Interface edits in a nanobody designed against a fission yeast thioredoxin domain

The starting design was a 119-residue nanobody (VHH), modelled with all three CDR loops against the thioredoxin domain of the uncharacterized Schizosaccharomyces pombe protein C3D6.13c. All structures and effects on binding described here were computed, not measured.

Target sequence: MRISWVVAFITMVQTLVSGVPLTDNDLESEVSKGTWFIKYYLPSCGACKRLGPMWDNMVEKAKEQVEGSNFHFGEVDCSKELSSCANIRAVPTLYLYQNGEIVEEVPFGASTSEASLLDFVETHLN

Starting design: QVQLQESGGGLVQPGGSLRLSCAASGFTFRKKYMYWVRQAPEKGLEWVSTISAKGRTTYYKDSVKGRFTVSRDNAKNTLYLQMNSLKPEDAAQYYCATRLFSDIDSRYRGQGTQVTVSS

Predicted complex (target, then binder):
Amino acid sequence: MRISWVVAFITMVQTLVSGVPLTDNDLESEVSKGTWFIKYYLPSCGACKRLGPMWDNMVEKAKEQVEGSNFHFGEVDCSKELSSCANIRAVPTLYLYQNGEIVEEVPFGASTSEASLLDFVETHLN
Amino acid sequence: QVQLQESGGGLVQPGGSLRLSCAASGFTFRKKYMYWVRQAPEKGLEWVSTISAKGRTTYYKDSVKGRFTVSRDNAKNTLYLQMNSLKPEDAAQYYCATRLFSDIDSRYRGQGTQVTVSS
Repeated sequence: MRISWVVAFITMVQTLVSGVPLTDNDLESEVSKGTWFIKYYLPSCGACKRLGPMWDNMVEKAKEQVEGSNFHFGEVDCSKELSSCANIRAVPTLYLYQNGEIVEEVPFGASTSEASLLDFVETHLN
Repeated sequence: QVQLQESGGGLVQPGGSLRLSCAASGFTFRKKYMYWVRQAPEKGLEWVSTISAKGRTTYYKDSVKGRFTVSRDNAKNTLYLQMNSLKPEDAAQYYCATRLFSDIDSRYRGQGTQVTVSS
């Protein structure tokens, strides 16, 4: 009786979510299925570090909107996934894939925000 | 069939203004990011500006910030570039563009419109 009350009061710690980590072994097969919004990055890149919180917050807020749809979020660490990043000329790079084809590129710059990233996701859900 | 048709180019003096237009058809314009790029003689293609599908977010090459304004009218399938305080280095063939499919480095673009800046 008393133990069940303690379990019921465990406080949820809010955590930032991120996209699915994709690798040289699974990127091609995963993007061939459905819609993928993918962040290509280097951990040491200053622009990538600025994008990170905006991206993570966007993924968290979009999670329920994309639930049950074929829309996924992915991340590729270009310090590890060399073949997947062979054609990535600058980081960060943000691509939308539909059935294995790159159909859109979202810029990162001074005007980029969590809201601009959410606006992009919403445009491609409807 | 996809078509992009640029217009509004011409000859202006330094410090002058022009407004470019790009009429789009054959794709869902309201869902696509649109681009302005330019090419001077014997130079590569240079990115100028990008606008989001809904028009809420705009990006500019540093050398044109504060002078150029990109906008769009999704009801008319039309992209615009307002160019103020024009400089000789802005003289180029201007193209609107969008990514339509295929490889990472390709974007479909129109035939362009010439901007010439001279005293």

Residues are numbered sequentially along each chain, not by an antibody scheme. The binder covered a target strand carrying E104 and E105, the following loop, and a helix carrying D119 and E122. In CDR1, Y33 lay against target E104, V106, P107 and F120, while K32 paired with target E104. In CDR2, K54 and R56 formed salt bridges to the helix, and T57, T58 and Y59 lined the loop. In CDR3, R99 and R107 paired with target E105. Each candidate was compared with its parent, the best design up to that point.

With K32->H, the first candidate was predicted to bind much like the parent, and the edit was not kept. The lysine had formed a salt bridge with target E104 and a hydrogen bond to the V103 backbone. Histidine hydrogen-bonded to E104 instead, while binder F101 gained packing on the strand and R99 and R107 each gave up a contact. These exchanges may have roughly cancelled.

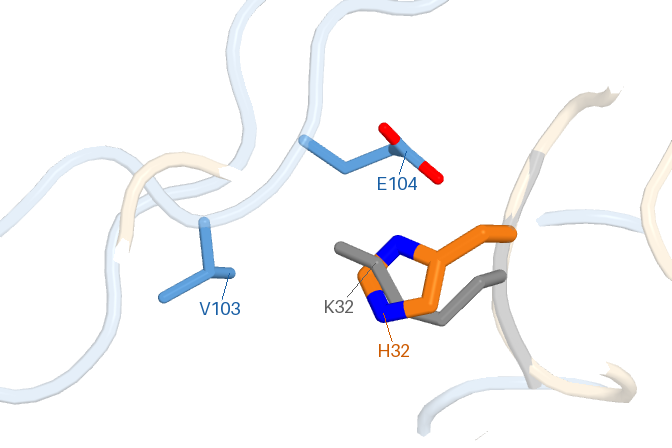
K32->H beside target V103 and E104, with the old side chain in gray, the new one in orange and target residues in blue. Dashes in these pictures mark polar contacts in a single prediction; the text follows the consensus of the predictions, so the two can differ.

The K31->H, Y33->V and R99->I variant bound far worse in the prediction and could not be placed reliably on the target. The edits removed the side chains that had reached the target N126 backbone, covered the patch around F120 and paired with E105, respectively. Valine was probably too small to replace the tyrosine ring, although its effect was not isolated.

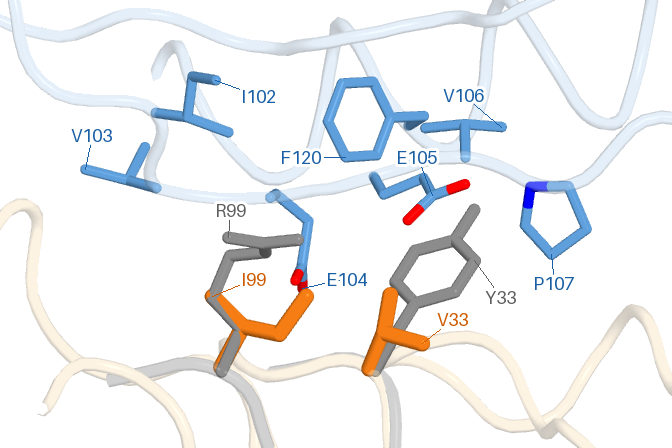
R99->I and Y33->V, overlaid on the parent's pose, with target I102 through P107 and F120.

Incorporating D105->G raised the predicted affinity, and this candidate became the parent. Neither residue at this CDR3 position made steady contact with the target. Elsewhere, binder K31, K32 and F101 gained packing against target H124, E104 and I102, respectively, while R99 lost its packing on target E104 and R107 lost its salt bridge. Glycine may have let the loop settle differently, or removing a negative charge may have eased the approach to an acidic surface.

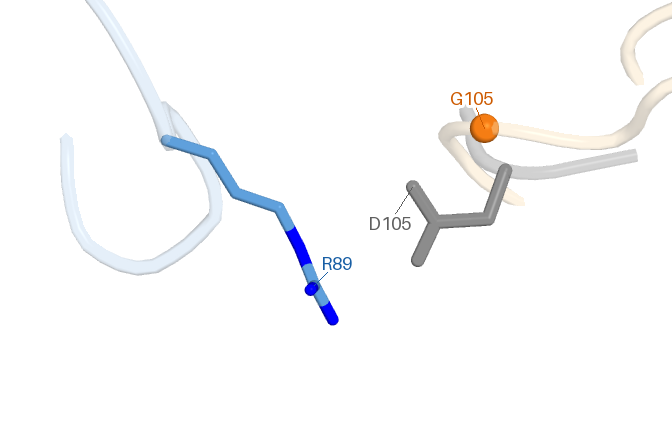
D105->G, shown with target R89.

With K31->S, T57->L and R99->Y, the binder was predicted to hold the target far less firmly, and no dependable pose emerged. In the parent, K31 had rested on target H124, T57 had fitted against target S111 and S116, and R99 had paired with target E105. Losing that charge pair or crowding the threonine site could each have contributed.

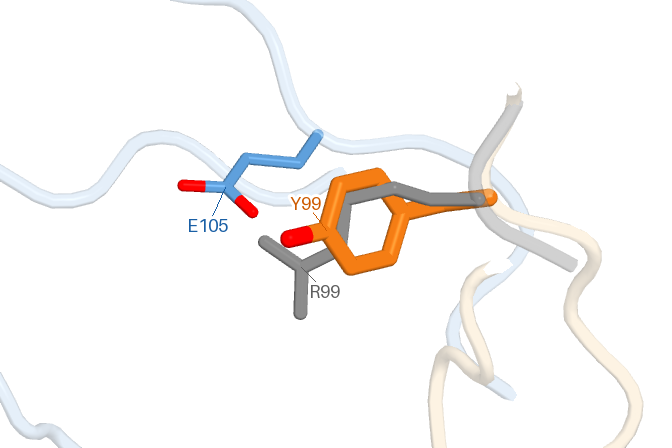
R99->Y, overlaid on the parent's pose, with target E105.

Given K32->S, K54->R and F101->G, the candidate was expected to fall far short of the parent in binding. R54 preserved the salt bridges to target D119 and E122 and hydrogen-bonded to T123. Serine, however, lost the lysine's bonds to target V103 and E104, and glycine gave up nearly all of the phenylalanine's packing along target I102 to E105. The damage therefore seemed to lie on the strand side.

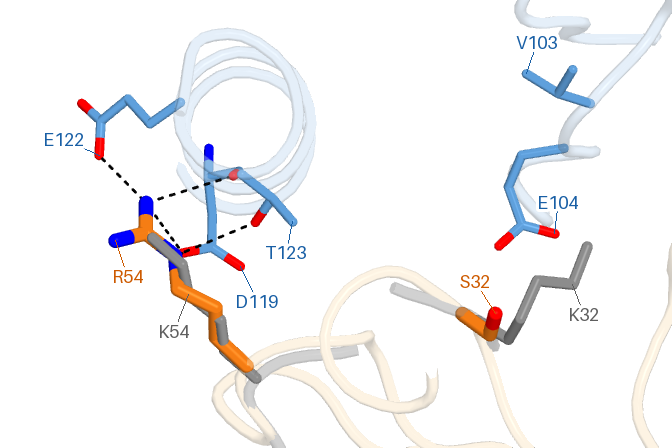
K54->R and K32->S with target V103, E104, D119, E122 and T123.

Swapping in K54->T left predicted binding about level with the parent, which was retained. Threonine lost the salt bridges to target D119 and E122 but packed against D119 and hydrogen-bonded to it. A close neutral contact could apparently substitute for charge here.

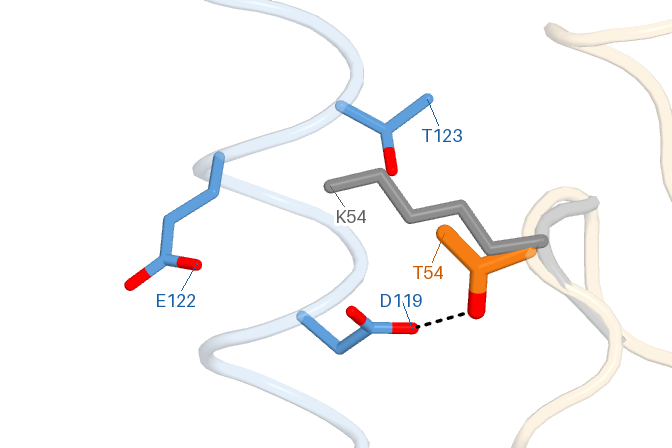
K54->T with target D119, E122 and T123.

The F101->R variant was computed to bind far worse. The phenylalanine had lain along target I102, V103, E104 and E105, whereas arginine only grazed I102, and binder K31 and K32 also lost packing. This single edit suggested that the strand, despite its glutamates, needed nonpolar cover more than another positive charge.

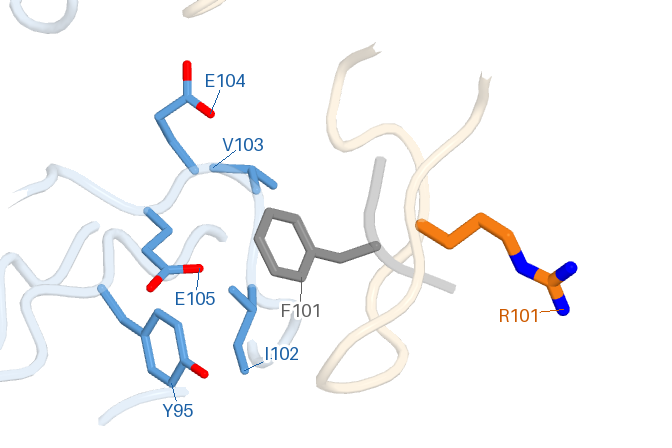
F101->R with target Y95 and I102 through E105.

Incorporating S52->H, R56->H and F101->M sharply reduced predicted affinity and left the binder's placement uncertain. Binder S52 had sat at the edge of target D119, where histidine may have been too bulky. Being mostly neutral, histidine was also unlikely to reproduce the salt bridge from R56 to that aspartate, and methionine lacked the flat ring of F101. These possible causes could not be separated.

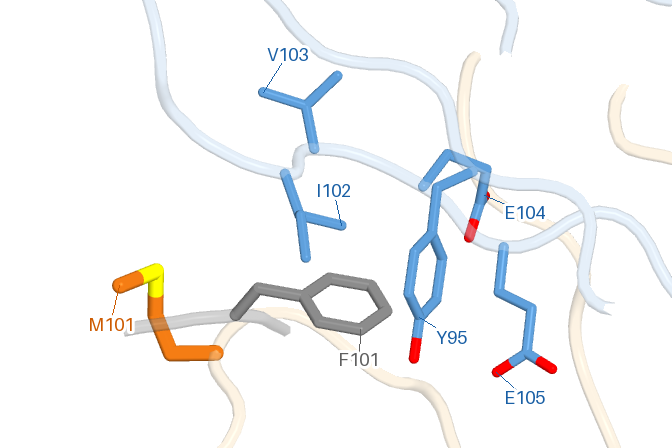
F101->M, overlaid on the parent's pose, with target Y95 and I102 through E105.

With Y33->D, Y59->T and I104->T, the modelled hold on the target was far weaker, and no trustworthy pose was found. Binder I104 had made no steady contact, but Y59 had covered target P107, G109 and S111 and hydrogen-bonded to T112. Removing both tyrosines probably stripped away much of the packing, and aspartate at position 33 would have faced the like charge of target E104.

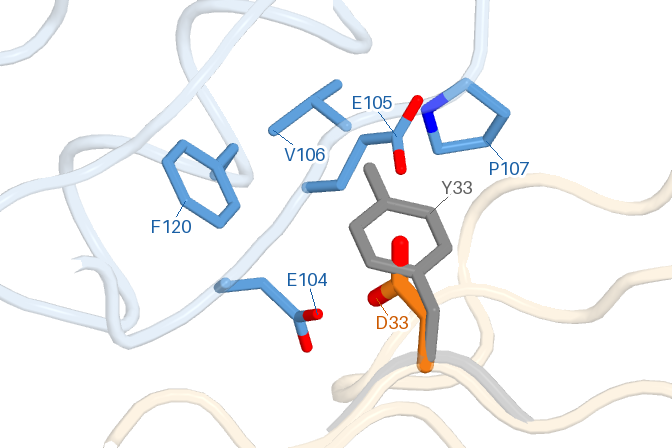
Y33->D, overlaid on the parent's pose, with target E104 through P107 and F120.

Given K32->F, the candidate was expected to bind far more weakly than the parent, and its pose was unresolved. Phenylalanine could supply neither the salt bridge to target E104 nor the hydrogen bond to the V103 backbone. Because histidine had been tolerated in the starting design, the likely requirement was a hydrogen-bonding partner for E104, not necessarily a charged one.

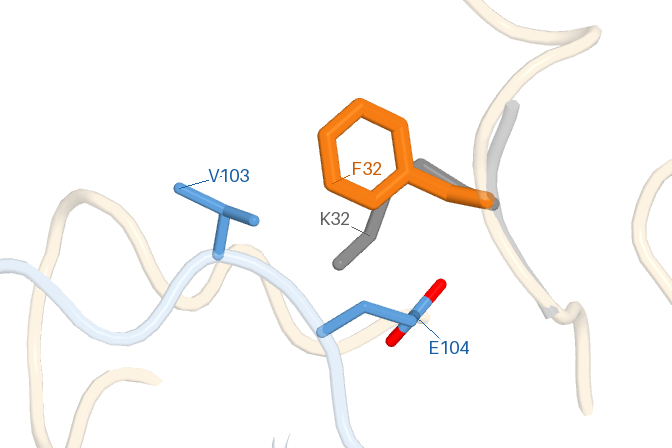
K32->F, overlaid on the parent's pose, with target V103 and E104.

Swapping in K54->R, I104->P and R107->H produced a stronger predicted binder, which became the parent. R54 kept the salt bridges to target D119 and E122 and hydrogen-bonded to T123, against which lysine had only packed. Arginine's broad guanidinium group suits such a cluster of acceptors. Binder positions 104 and 107 had no steady target contact before or after, but may have contributed by shaping CDR3.

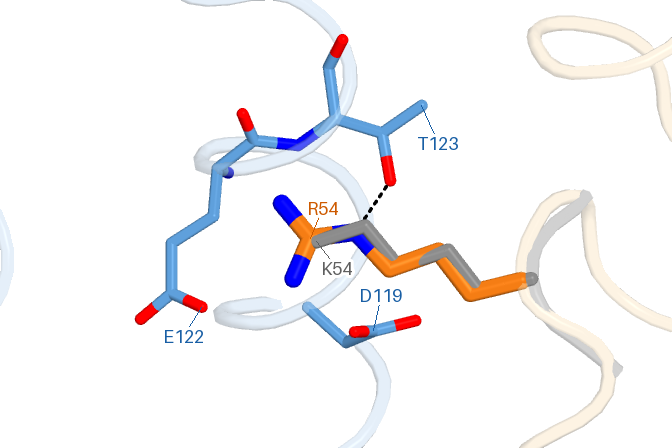
K54->R with target D119, E122 and T123.

The Y33->F, R54->N and T57->S variant was predicted to bind far worse. F33 reproduced the tyrosine's contacts, but N54 lost the salt bridges to the helix and S57 only brushed target S111 and S116. Unlike the threonine tolerated earlier at position 54, asparagine made no firm substitute contact with target D119. The contacts thus pointed to the CDR2 edits without distinguishing between them.

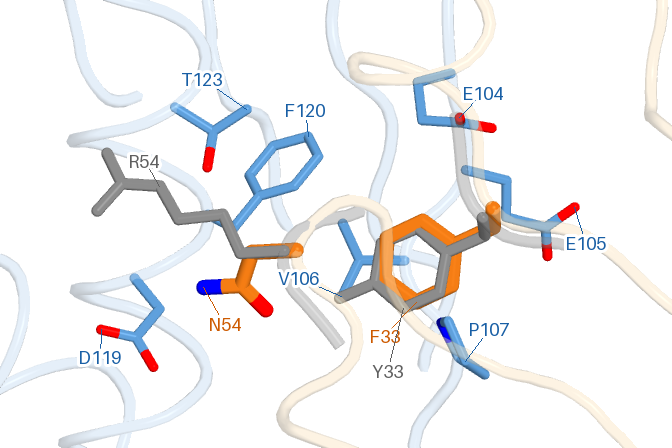
Y33->F and R54->N with target E104 through P107, D119, F120 and T123.

Incorporating A53->G, R99->F and F101->P increased the computed affinity, and all three edits were carried forward. F99 exchanged the arginine's salt bridge to target E105 for packing across target Y95 and I102 through E105. P101 retained only a glancing contact with target I102, and G53 had no steady contact. The aromatic cover on the strand appeared to have moved from position 101 to 99, which would explain why F101 could now be spared.

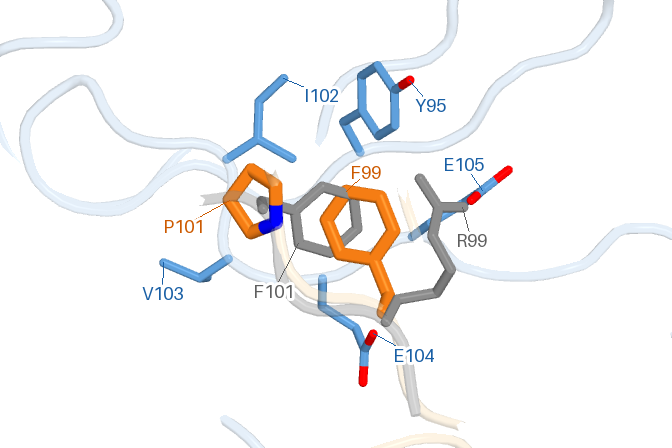
R99->F and F101->P with target Y95 and I102 through E105.

With T57->S, P101->F and H107->R, the binder held the target far less firmly in the prediction. R107 regained a salt bridge to target E105, but the restored F101 scarcely reached target I102, perhaps because F99 occupied its former site. S57, lacking threonine's methyl group, lost its packing on target S111 and S116. That loss may have mattered, but the contacts did not fully explain so large a drop.

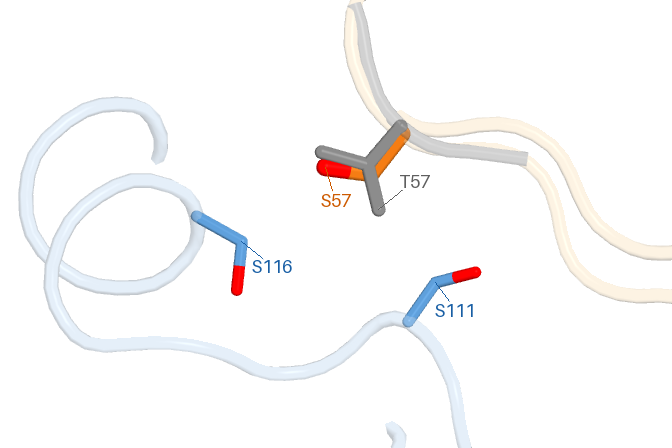
T57->S with target S111 and S116.

Given K32->S, F99->R and P101->T, the candidate was expected to fall short of the parent in binding. Serine again failed to make the lysine's bonds to the strand. R99 lay against target E104 and E105 but gave up the packing on Y95, I102 and V103, and T101 remained marginal. The strand had thus lost both a polar partner and its aromatic cover, either of which could have been responsible.

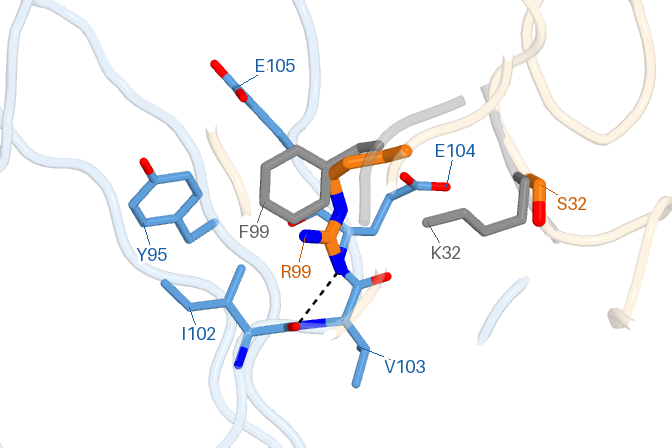
F99->R and K32->S with target Y95 and I102 through E105.

Swapping in Y35->K, Y59->S and F99->H gave a far weaker predicted binder. Binder Y35 had been peripheral, and lysine there made no steady contact. S59 only skimmed target S111, and the neighbouring binder residue T58 lost its backbone hydrogen bond to that serine. H99 made only faint contact with target E104 and E105, so the loop and strand appeared to have loosened together.

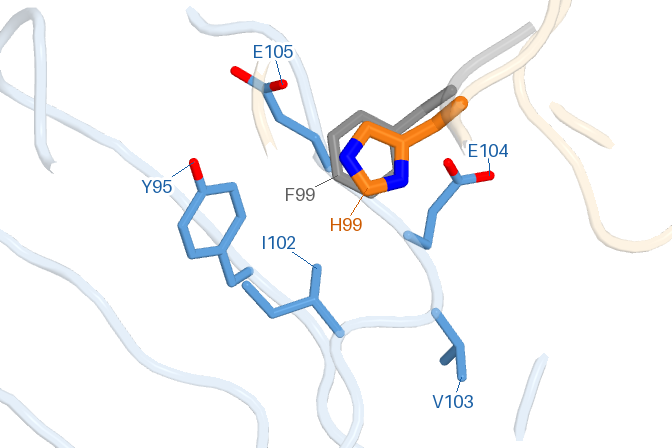
F99->H with target Y95 and I102 through E105.

The best design overall combined A53->G, K54->R, R99->F, F101->P, I104->P, D105->G and R107->H. It was predicted to bind far better than the starting design, and its interface was modelled with confidence.

Final design: QVQLQESGGGLVQPGGSLRLSCAASGFTFRKKYMYWVRQAPEKGLEWVSTISGRGRTTYYKDSVKGRFTVSRDNAKNTLYLQMNSLKPEDAAQYYCATFLPSDPGSHYRGQGTQVTVSS

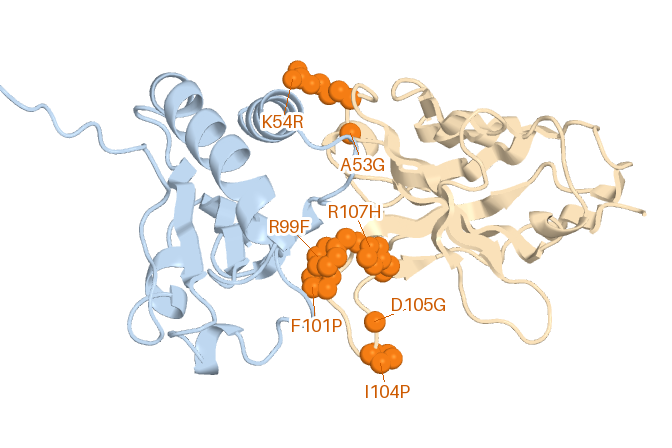
The final complex, with the target in pale blue, the binder in pale orange and side chains that differ from the start as orange spheres.

The predictions favored aromatic packing on the target's strand and loop, flanked by polar partners for its acidic residues. This meant a ring at binder position 33 over target V106, P107 and F120, tyrosine at 59 along the loop, and phenylalanine over target I102 to E105. That phenylalanine sat at 99 in the best design, alongside proline at 101. Isoleucine, tyrosine and histidine at 99 appeared only in much weaker predicted binders that carried other edits too, so a ring or nonpolar group there was no guarantee.

Among the polar positions, the predictions favored lysine at 32 for target E104, with histidine tolerated, and arginines at 54 and 56 for the acidic helix, with threonine matching lysine at 54. The best design also kept K31 against target T123 and H124, and T57 and the T58 backbone against target S111. Glycine was preferred to aspartate at binder position 105. The clearest changes to avoid were phenylalanine at 32 and removal of the strand's aromatic cover without a replacement. Serine at 32 or 57 and small residues at 33 or 59 also looked unfavorable, although that evidence came only from combined edits.